Researcher: The target is a bacterial DUF433 domain-containing protein, with this sequence: MENINLKTLIERITLNADVCHGKPTIRNMRYPVDMILDLLASGMSFDEIKEDYPSIEDADILACLAFASRLTQVKTIQRLVV

The binder is a nanobody, numbered sequentially along its chain, and starts as: DVQLVESGGGLVNPGGSLRLSCAASGRTSSHLYTGWFRQAPGKEREFVVAIKGDVIINDAVSLEGRFTISRDNAKNTVYLQINSLRPEDTAVYYCASFWLGPGEPKPEPDDVIYWGQGTLVTVSS

Folding the sequences together gives this model.
């Protein structure tokens, strides 16, 4: 069941200057990653998100989480504080 | 799976008023703004005003307080009252539903998730 490939998930996230002014979005749709993350943070379940946005799949929501996880792995200690 | 249907456009004299309606069908989200863009002949679509809950965002410089947005949750409808109409207000007015993140002051057309079909407002010169 949980044989989800993180590399394949990340490929769902697109950067296109003509879509949402270049923000990361799901499969070139007008659903930016920050929107999905904020919906989750507000307490919405995957099913509730998909009910509101039927073109979104479980893998898309997971892709947003995987993208965010990779962003938190940026090493910033060299640029901020020792 | 939200459809936005505008109504209320038409021909009006300068100084007149119109009320545009945008009826939403389907499941709407409390996390999206609903509001209005307009496109004058030969121009790009530009943001006018939008509402989410009790929060209203607008381009105050271009509107000069002549545009008032309101919402009727029971009818799932957003209204745009346009007063003191001028010939430069002539445009196709589009209902739009969009996400706007923290720190973003206004939307761009390529942020819009759902567009209506547009309703033409013509102000005679």
């Amino acid at each position: 069941m949980e044989n989800i490939n993180l590399k394949t998930l990340i490929e769902r996230i697109t950067l296109n200057a003509d879509v949402c002014h270049g923000k990361p979005t799901i499969r070139n749709m007008r659903y930016p990653v920050d929107m999905i993350l904020d919906l989750l943070a507000s307490g919405m379940s995957f099913d509730e998100i998909k009910e509101d946005y039927p073109s979104i799949e479980d893998a898309d929501i997971l892709a947003c989480l995987a993208f965010a996880s990779r962003l938190t792995q940026v090493k910033t200690i060299q640029r901020l504080v020792v | 799976d939200v459809q936005l249907v505008e109504s209320g456009g038409g021909l009006v004299n300068p100084g007149g008023s119109l009320r545009l309606s945008c009826a939403a069908s389907g499941r709407t989200s409390s996390h999206l703004y609903t509001g209005w863009f307009r496109q004058a002949p030969g121009k790009e679509r530009e943001f006018v005003v939008a509402i989410k809950g009790d929060v209203i965002i607008n381009d105050a410089v271009s509107l000069e307080g002549r545009f008032t947005i309101s919402r009727d949750n029971a009818k799932n409808t957003v209204y745009l009252q346009i007063n003191s109409l001028r010939p430069e207000d002539t445009a196709v007015y589009y209902c739009a539903s969009f996400w706007l993140g923290p720190g973003e002051p206004k939307p761009e057309p390529d942020d819009v998730i759902y567009w209506g079909q547009g309703t033409l407002v013509t102000v005679s010169s």

What is the site like?

Modeller: Target loops supply Asp18 to His21, Lys23, Arg30 to Pro32, Met44 and Tyr53. Target helices add hydrophobic Met35 and Leu39 and acidic Asp34, Asp38, Glu51 and Asp52. The nanobody approaches with its CDR1 and CDR3 loops. All structures and outcomes here are a structural model's predictions, plausible but unconfirmed by measurement.

Researcher: Each trial alters the parent sequence, meaning the best design so far. What do Arg27→Lys and Asp110→Asn do?

Modeller: Together they are predicted to be harmful. In CDR1, Arg27 forms salt bridges with target Glu51 and Asp52. In CDR3, Asp110 rests against target Asp18 and makes backbone-mediated hydrogen bonds with target Cys20, H21's main chain and Arg30. The variant cannot be placed reliably, so either lysine's shorter reach or the lost negative charge could be responsible.

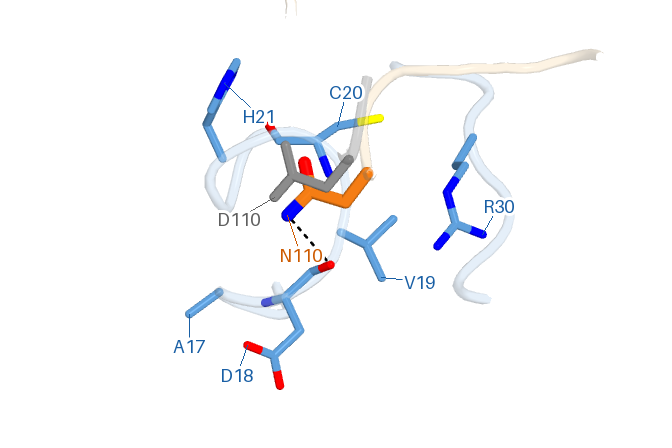
Asp110→Asn beside target Asp18, Cys20, His21 and Arg30, with the old side chain gray, the new one orange and target residues blue. Dashes in these pictures mark polar contacts in a single prediction; only those that persist from model to model count as bonds in the text.

Researcher: What about Asp110→Gln with Tyr114→Met?

Modeller: That variant is predicted to bind more weakly, and its position is uncertain. Glutamine lengthens a side chain lying close to the target loop, which may crowd it. Methionine removes a CDR3 ring that only grazes target Tyr31, Asp52 and Tyr53.

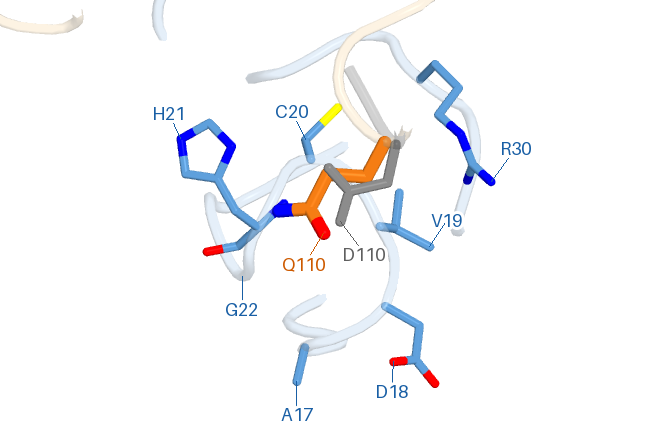
Asp110→Gln, overlaid on the parent's pose, near target Asp18, Cys20, His21 and Arg30.

Researcher: And Asp110→Asn with Asp111→Tyr?

Modeller: The pair is computed to be unfavorable. Binder Asp111 hydrogen-bonds to target His21, and a bulky tyrosine would probably struggle to copy that geometry. Neighboring negative charges also disappear together. No dependable arrangement emerges to show which loss matters.

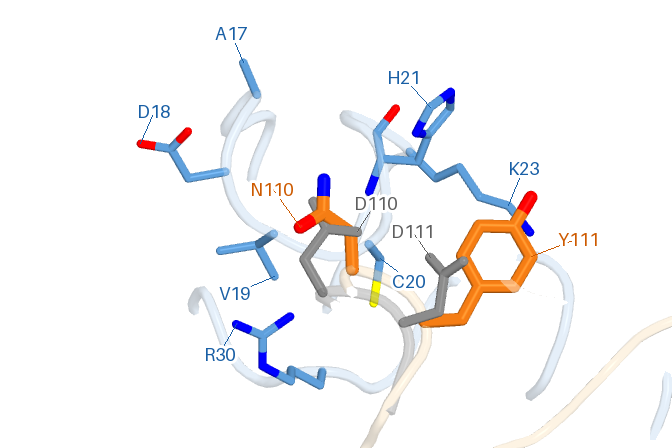
Asp110→Asn and Asp111→Tyr with target Asp18, Cys20, His21, Lys23 and Arg30.

Researcher: How do Leu32→His and Ile113→Met fare?

Modeller: They are predicted to be harmless but bring no gain, so the parent sequence stays. In CDR1, histidine keeps leucine's contact with target Tyr53 and adds a hydrogen bond to it. In CDR3, methionine lies against target Arg30, Tyr31 and Met35 as isoleucine does, suggesting that this patch accepts different hydrophobic shapes.

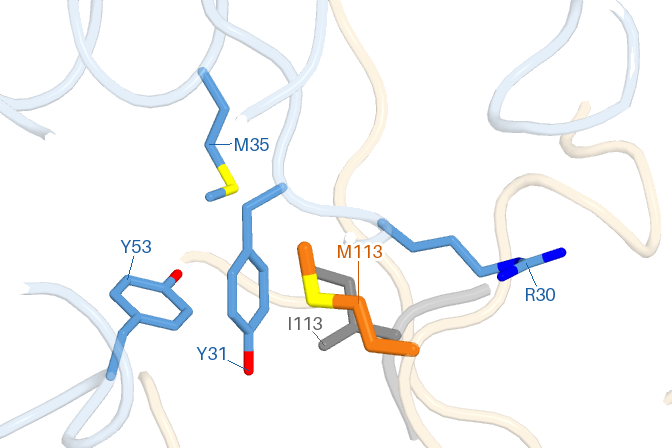
Ile113→Met among target Arg30, Tyr31, Met35 and Tyr53.

Researcher: What happens with Thr34→Arg and Ile113→Leu?

Modeller: Predicted binding is about the same, and neither is kept. Binder position 34, in CDR1, has no persistent target contact with either side chain. Leucine still meets target Arg30 and Tyr31, though it loses isoleucine's contact with target Met35.

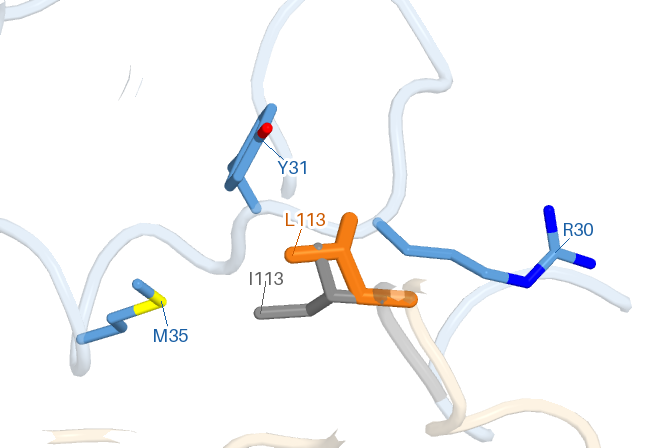
Ile113→Leu beside target Arg30, Tyr31 and Met35.

Researcher: And Ser29→Phe with Asp111→Leu?

Modeller: These are predicted to be harmful. Binder Ser29, in CDR1, hydrogen-bonds to target Tyr53, as Asp111 does to target His21. Neither new side chain can make such a bond, a plausible cause, although the variant's contacts remain unresolved.

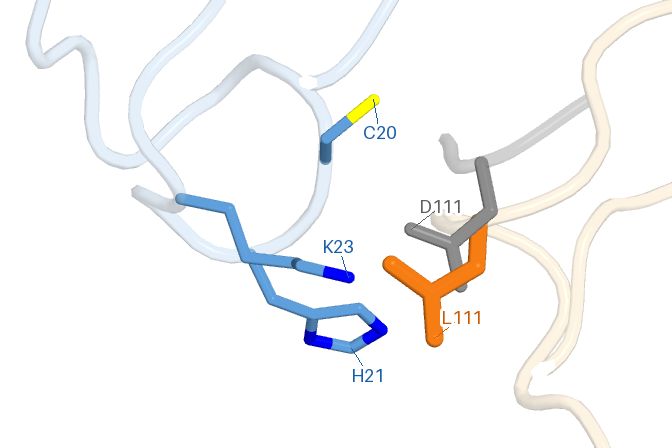
Asp111→Leu near target Cys20, His21 and Lys23.

Researcher: What does Ile113→His do alone?

Modeller: Weaker binding is predicted, with no reliable placement. Isoleucine covers target Arg30, Tyr31 and Met35. Since variants with methionine or leucine hold their ground, this surface probably suits an aliphatic side chain better than a rigid, polar ring.

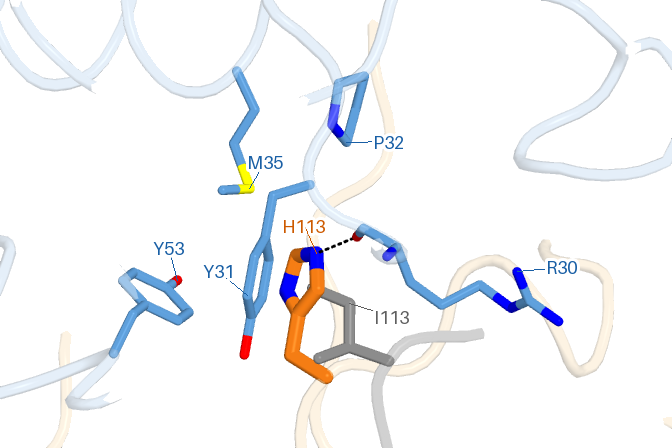
Ile113→His among target Arg30, Tyr31, Pro32, Met35 and Tyr53.

Researcher: And Asp110→Ser alone?

Modeller: It is predicted to be helpful and enters the parent sequence. Serine keeps the backbone-to-backbone hydrogen bond with target Cys20 and the bond to target His21's backbone. It gives up aspartate's packing against target Asp18 and Cys20 and the bond to target Arg30. A small, neutral hydroxyl may preserve the useful bonds while easing crowding or repulsion near target Asp18.

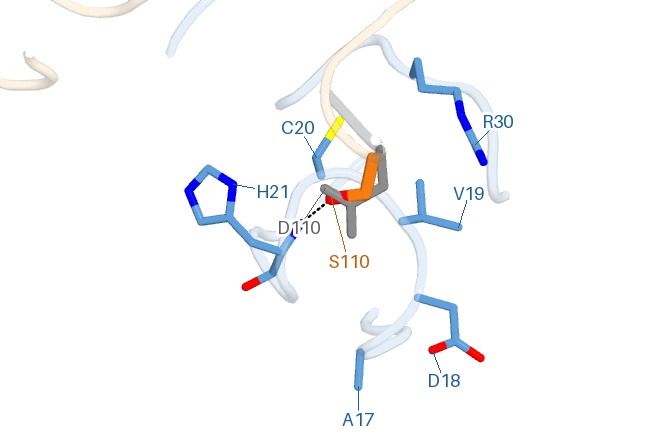
Asp110→Ser beside target Asp18, Val19, Cys20, His21 and Arg30.

Researcher: What comes of Glu108→Gln with Ser110→Tyr?

Modeller: That combination is computed to be strongly unfavorable. Glu108, in CDR3, leans on target His21, while Ser110 bonds to the target backbone. The new contacts cannot be trusted, but tyrosine may be too large for that close approach. Glutamine's share is unknown.

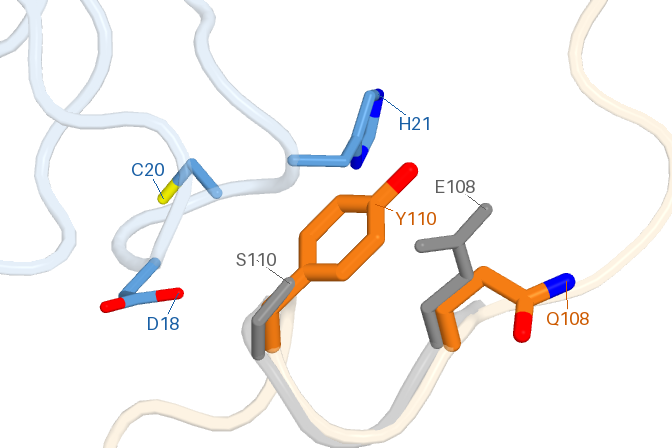
Ser110→Tyr and Glu108→Gln, overlaid on the parent's pose, with target Asp18, Cys20 and His21.

Researcher: How about His31→Trp and Leu32→Met?

Modeller: This variant is predicted to bind much more weakly. The original CDR1 residues touch target Leu39 and Tyr53, respectively, and the replacements yield no clear docking. Both are hydrophobic, so the difficulty may be shape, perhaps tryptophan's bulk, but the trial does not separate them.

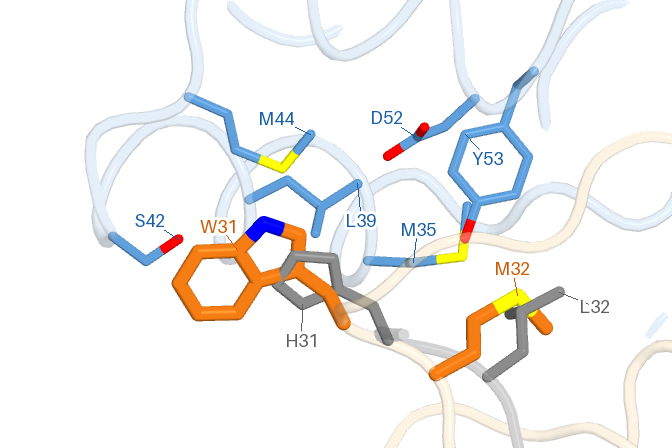
His31→Trp and Leu32→Met near target Met35, Leu39, Met44 and Tyr53.

Researcher: What about Asp111→Tyr by itself?

Modeller: It is predicted to be harmful. The aspartate that hydrogen-bonds to target His21 is gone, and the binding geometry becomes uncertain. This agrees with the earlier pairs containing tyrosine or leucine here, and suggests a need for a short hydrogen-bond acceptor.

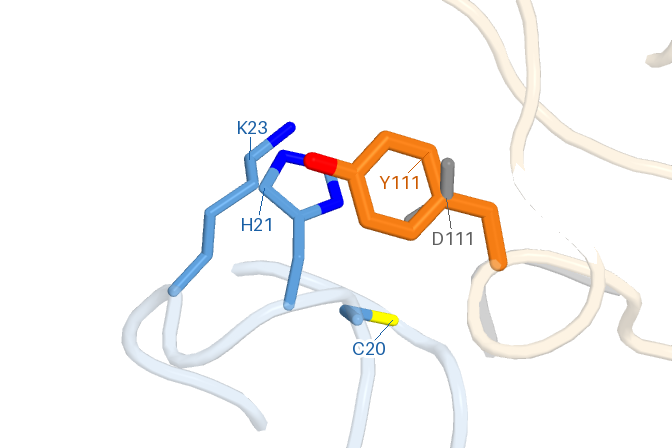
Asp111→Tyr, overlaid on the parent's pose, near target Cys20, His21 and Lys23.

Researcher: And Arg27→Gly with Glu104→Pro?

Modeller: A large loss of binding is predicted. Arg27 touches target Glu51 and pairs with target Asp52. Glu104, in CDR3, hydrogen-bonds to target His21 and forms a salt bridge with target Lys23. Glycine and proline cannot replace those charges and may also reshape the loops, though there is no trustworthy structure to confirm it.

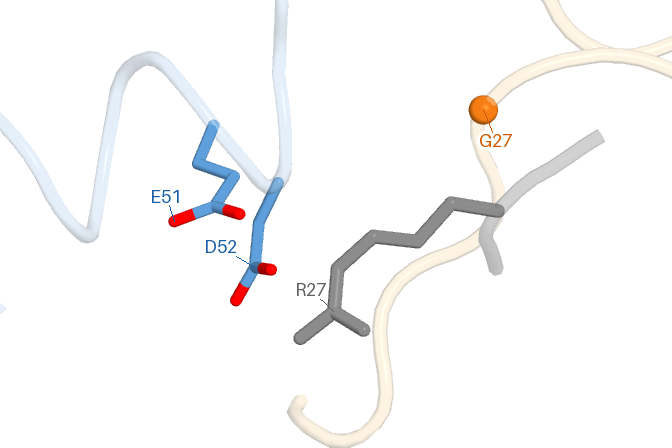
Arg27→Gly beside target Glu51 and Asp52.

Researcher: What does Glu108→Tyr do?

Modeller: The design is predicted to bind more tightly, so tyrosine joins Ser110 in the parent sequence. Both old and new side chains lie against target His21. With the partner unchanged, the gain may come from an aromatic ring offering histidine a broader surface than flexible glutamate does.

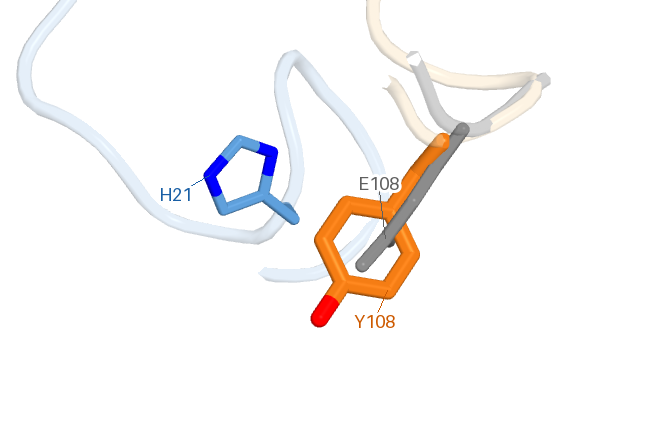
Glu108→Tyr next to target His21.

Researcher: And Ser110→Ile?

Modeller: That is predicted to be very harmful. Serine now nestles against target Val19 while bonding to the backbone of target Cys20 and His21. Isoleucine leaves the complex poorly defined. It lacks the hydroxyl and adds branched bulk, which probably obstructs the meeting of the backbones.

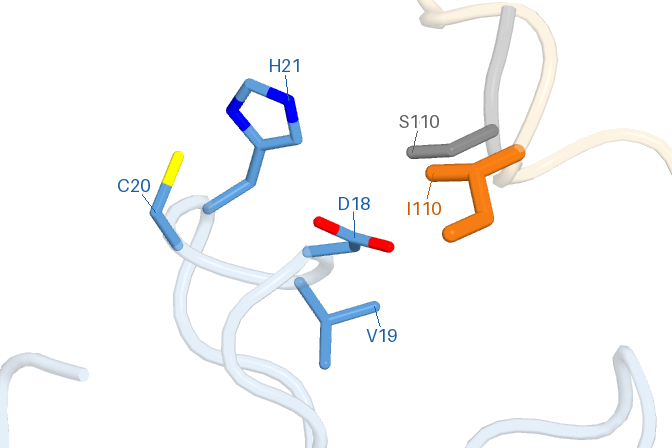
Ser110→Ile beside target Asp18, Val19, Cys20 and His21.

Researcher: How do Thr28→Ile and Ile113→Val fare?

Modeller: They are computed to be unfavorable. Binder position 28, in CDR1, makes no lasting target contact either way, and valine retains the contact with target Tyr31, by now isoleucine's only partner. Elsewhere, binder Ser29 gains a hydrogen bond to target Asp52 and packing against it and target Tyr53, while Arg27 loses its salt bridge, hydrogen bond and packing with target Glu51. That exchange may be a net cost.

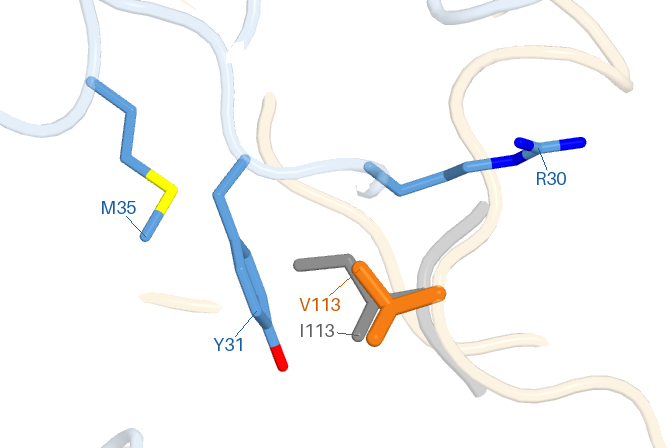
Ile113→Val near target Arg30, Tyr31 and Met35.

Researcher: What about Trp99→Arg with Glu104→Tyr?

Modeller: Far weaker binding is predicted, without a credible placement. Trp99, in CDR3, spreads across target Pro32, Asp34, Met35 and Asp38, and arginine probably cannot replace that broad ring despite the nearby acids. Replacing Glu104 removes a like charge near target Asp34, but also the salt bridge to target Lys23. Either substitution could dominate.

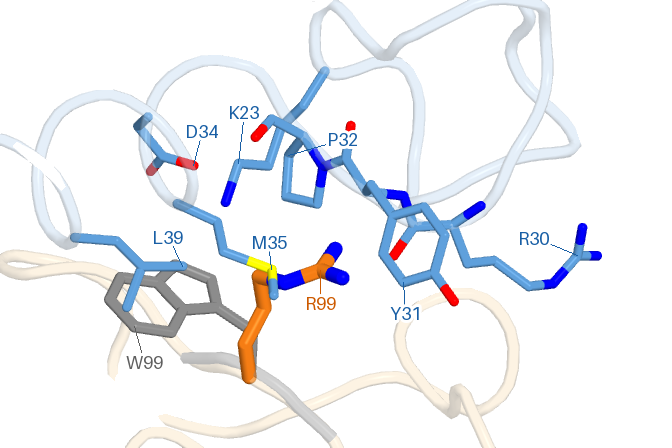
Trp99→Arg, overlaid on the parent's pose, among target Lys23, Pro32, Asp34 and Met35.

Researcher: And Leu32→Asp with Ile113→Val?

Modeller: The pair is computed to be favorable, and both are carried forward. Leu32 by now only brushes target Met35 and Tyr53, whereas aspartate sits against that tyrosine and hydrogen-bonds to it. Valine keeps the contact with target Tyr31. Binder Ser29 again gains contacts with target Asp52 and Tyr53, this time without Arg27's losses. The added polar bonding may help, although histidine at binder position 32 also bonds to that tyrosine in a pair with no net gain.

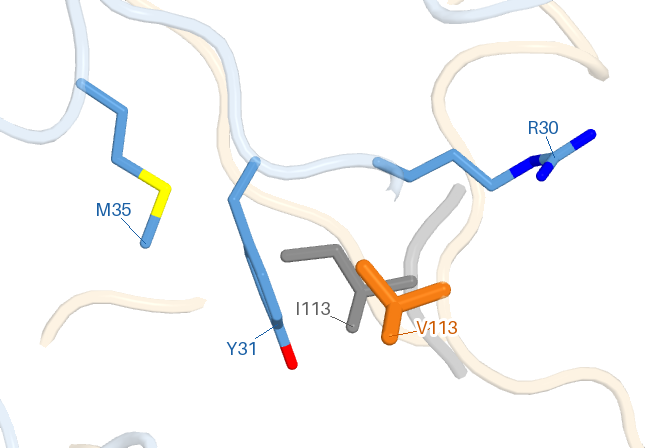
Ile113→Val with target Arg30, Tyr31 and Met35.

Researcher: What do Thr28→Ile and Tyr114→Trp do?

Modeller: Together they are predicted to be helpful, and both are kept. Binder position 28 still has no stable target contact. Tyr114 skims target Tyr31, while tryptophan finds no consistent partner on the target. The contacts do not explain this gain.

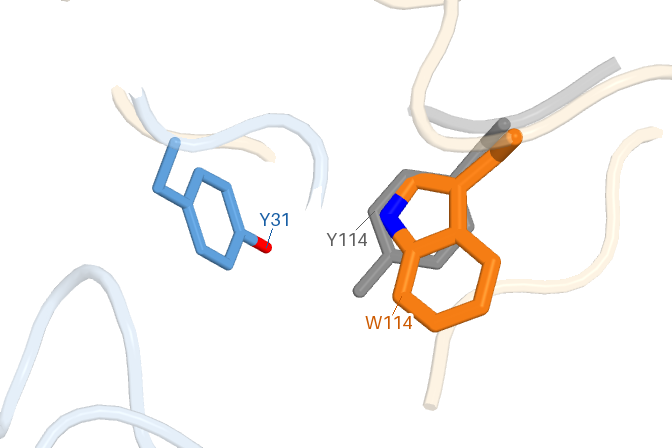
Tyr114→Trp near target Tyr31.

Researcher: Which design is best overall?

Modeller: The one carrying Thr28→Ile, Leu32→Asp, Glu108→Tyr, Asp110→Ser, Ile113→Val and Tyr114→Trp. It is predicted to bind far more tightly than the start, with a confidently modelled interface. Its sequence is: DVQLVESGGGLVNPGGSLRLSCAASGRISSHDYTGWFRQAPGKEREFVVAIKGDVIINDAVSLEGRFTISRDNAKNTVYLQINSLRPEDTAVYYCASFWLGPGEPKPYPSDVVWWGQGTLVTVSS

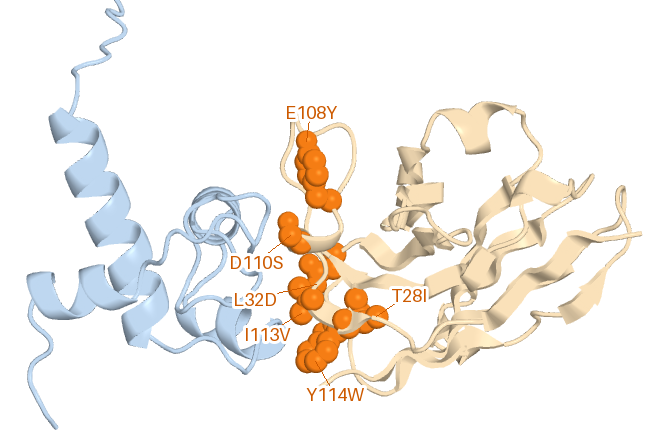
The whole final complex, with the target pale blue, the binder pale orange and side chains that differ from the start as orange spheres.

Researcher: What does this target want from a binder?

Modeller: The predictions favor a close CDR3 fit around target Cys20 and His21: small, polar serine at binder position 110, aromatic tyrosine at 108 and aspartate at 111. Single substitutions support each choice. They also favor an aliphatic residue at 113 against target Tyr31, though valine's own benefit is unproven.

Evidence from paired substitutions favors keeping binder Trp99 over the surface around target Met35, Glu104 opposite target Lys23, Arg27 opposite target Asp52, and His31 against target Leu39 and Met44. Around target Tyr53, the preferred design uses short hydrogen-bonding side chains, Ser29 and Asp32. Binder Ile28 and Trp114 are favored together, without a clear interface role.

The predictions argue against bulk at binder position 110, tyrosine or leucine at 111 and histidine at 113. More tentatively, they discourage enlarging His31, replacing Trp99 or removing the charges that form the salt bridges.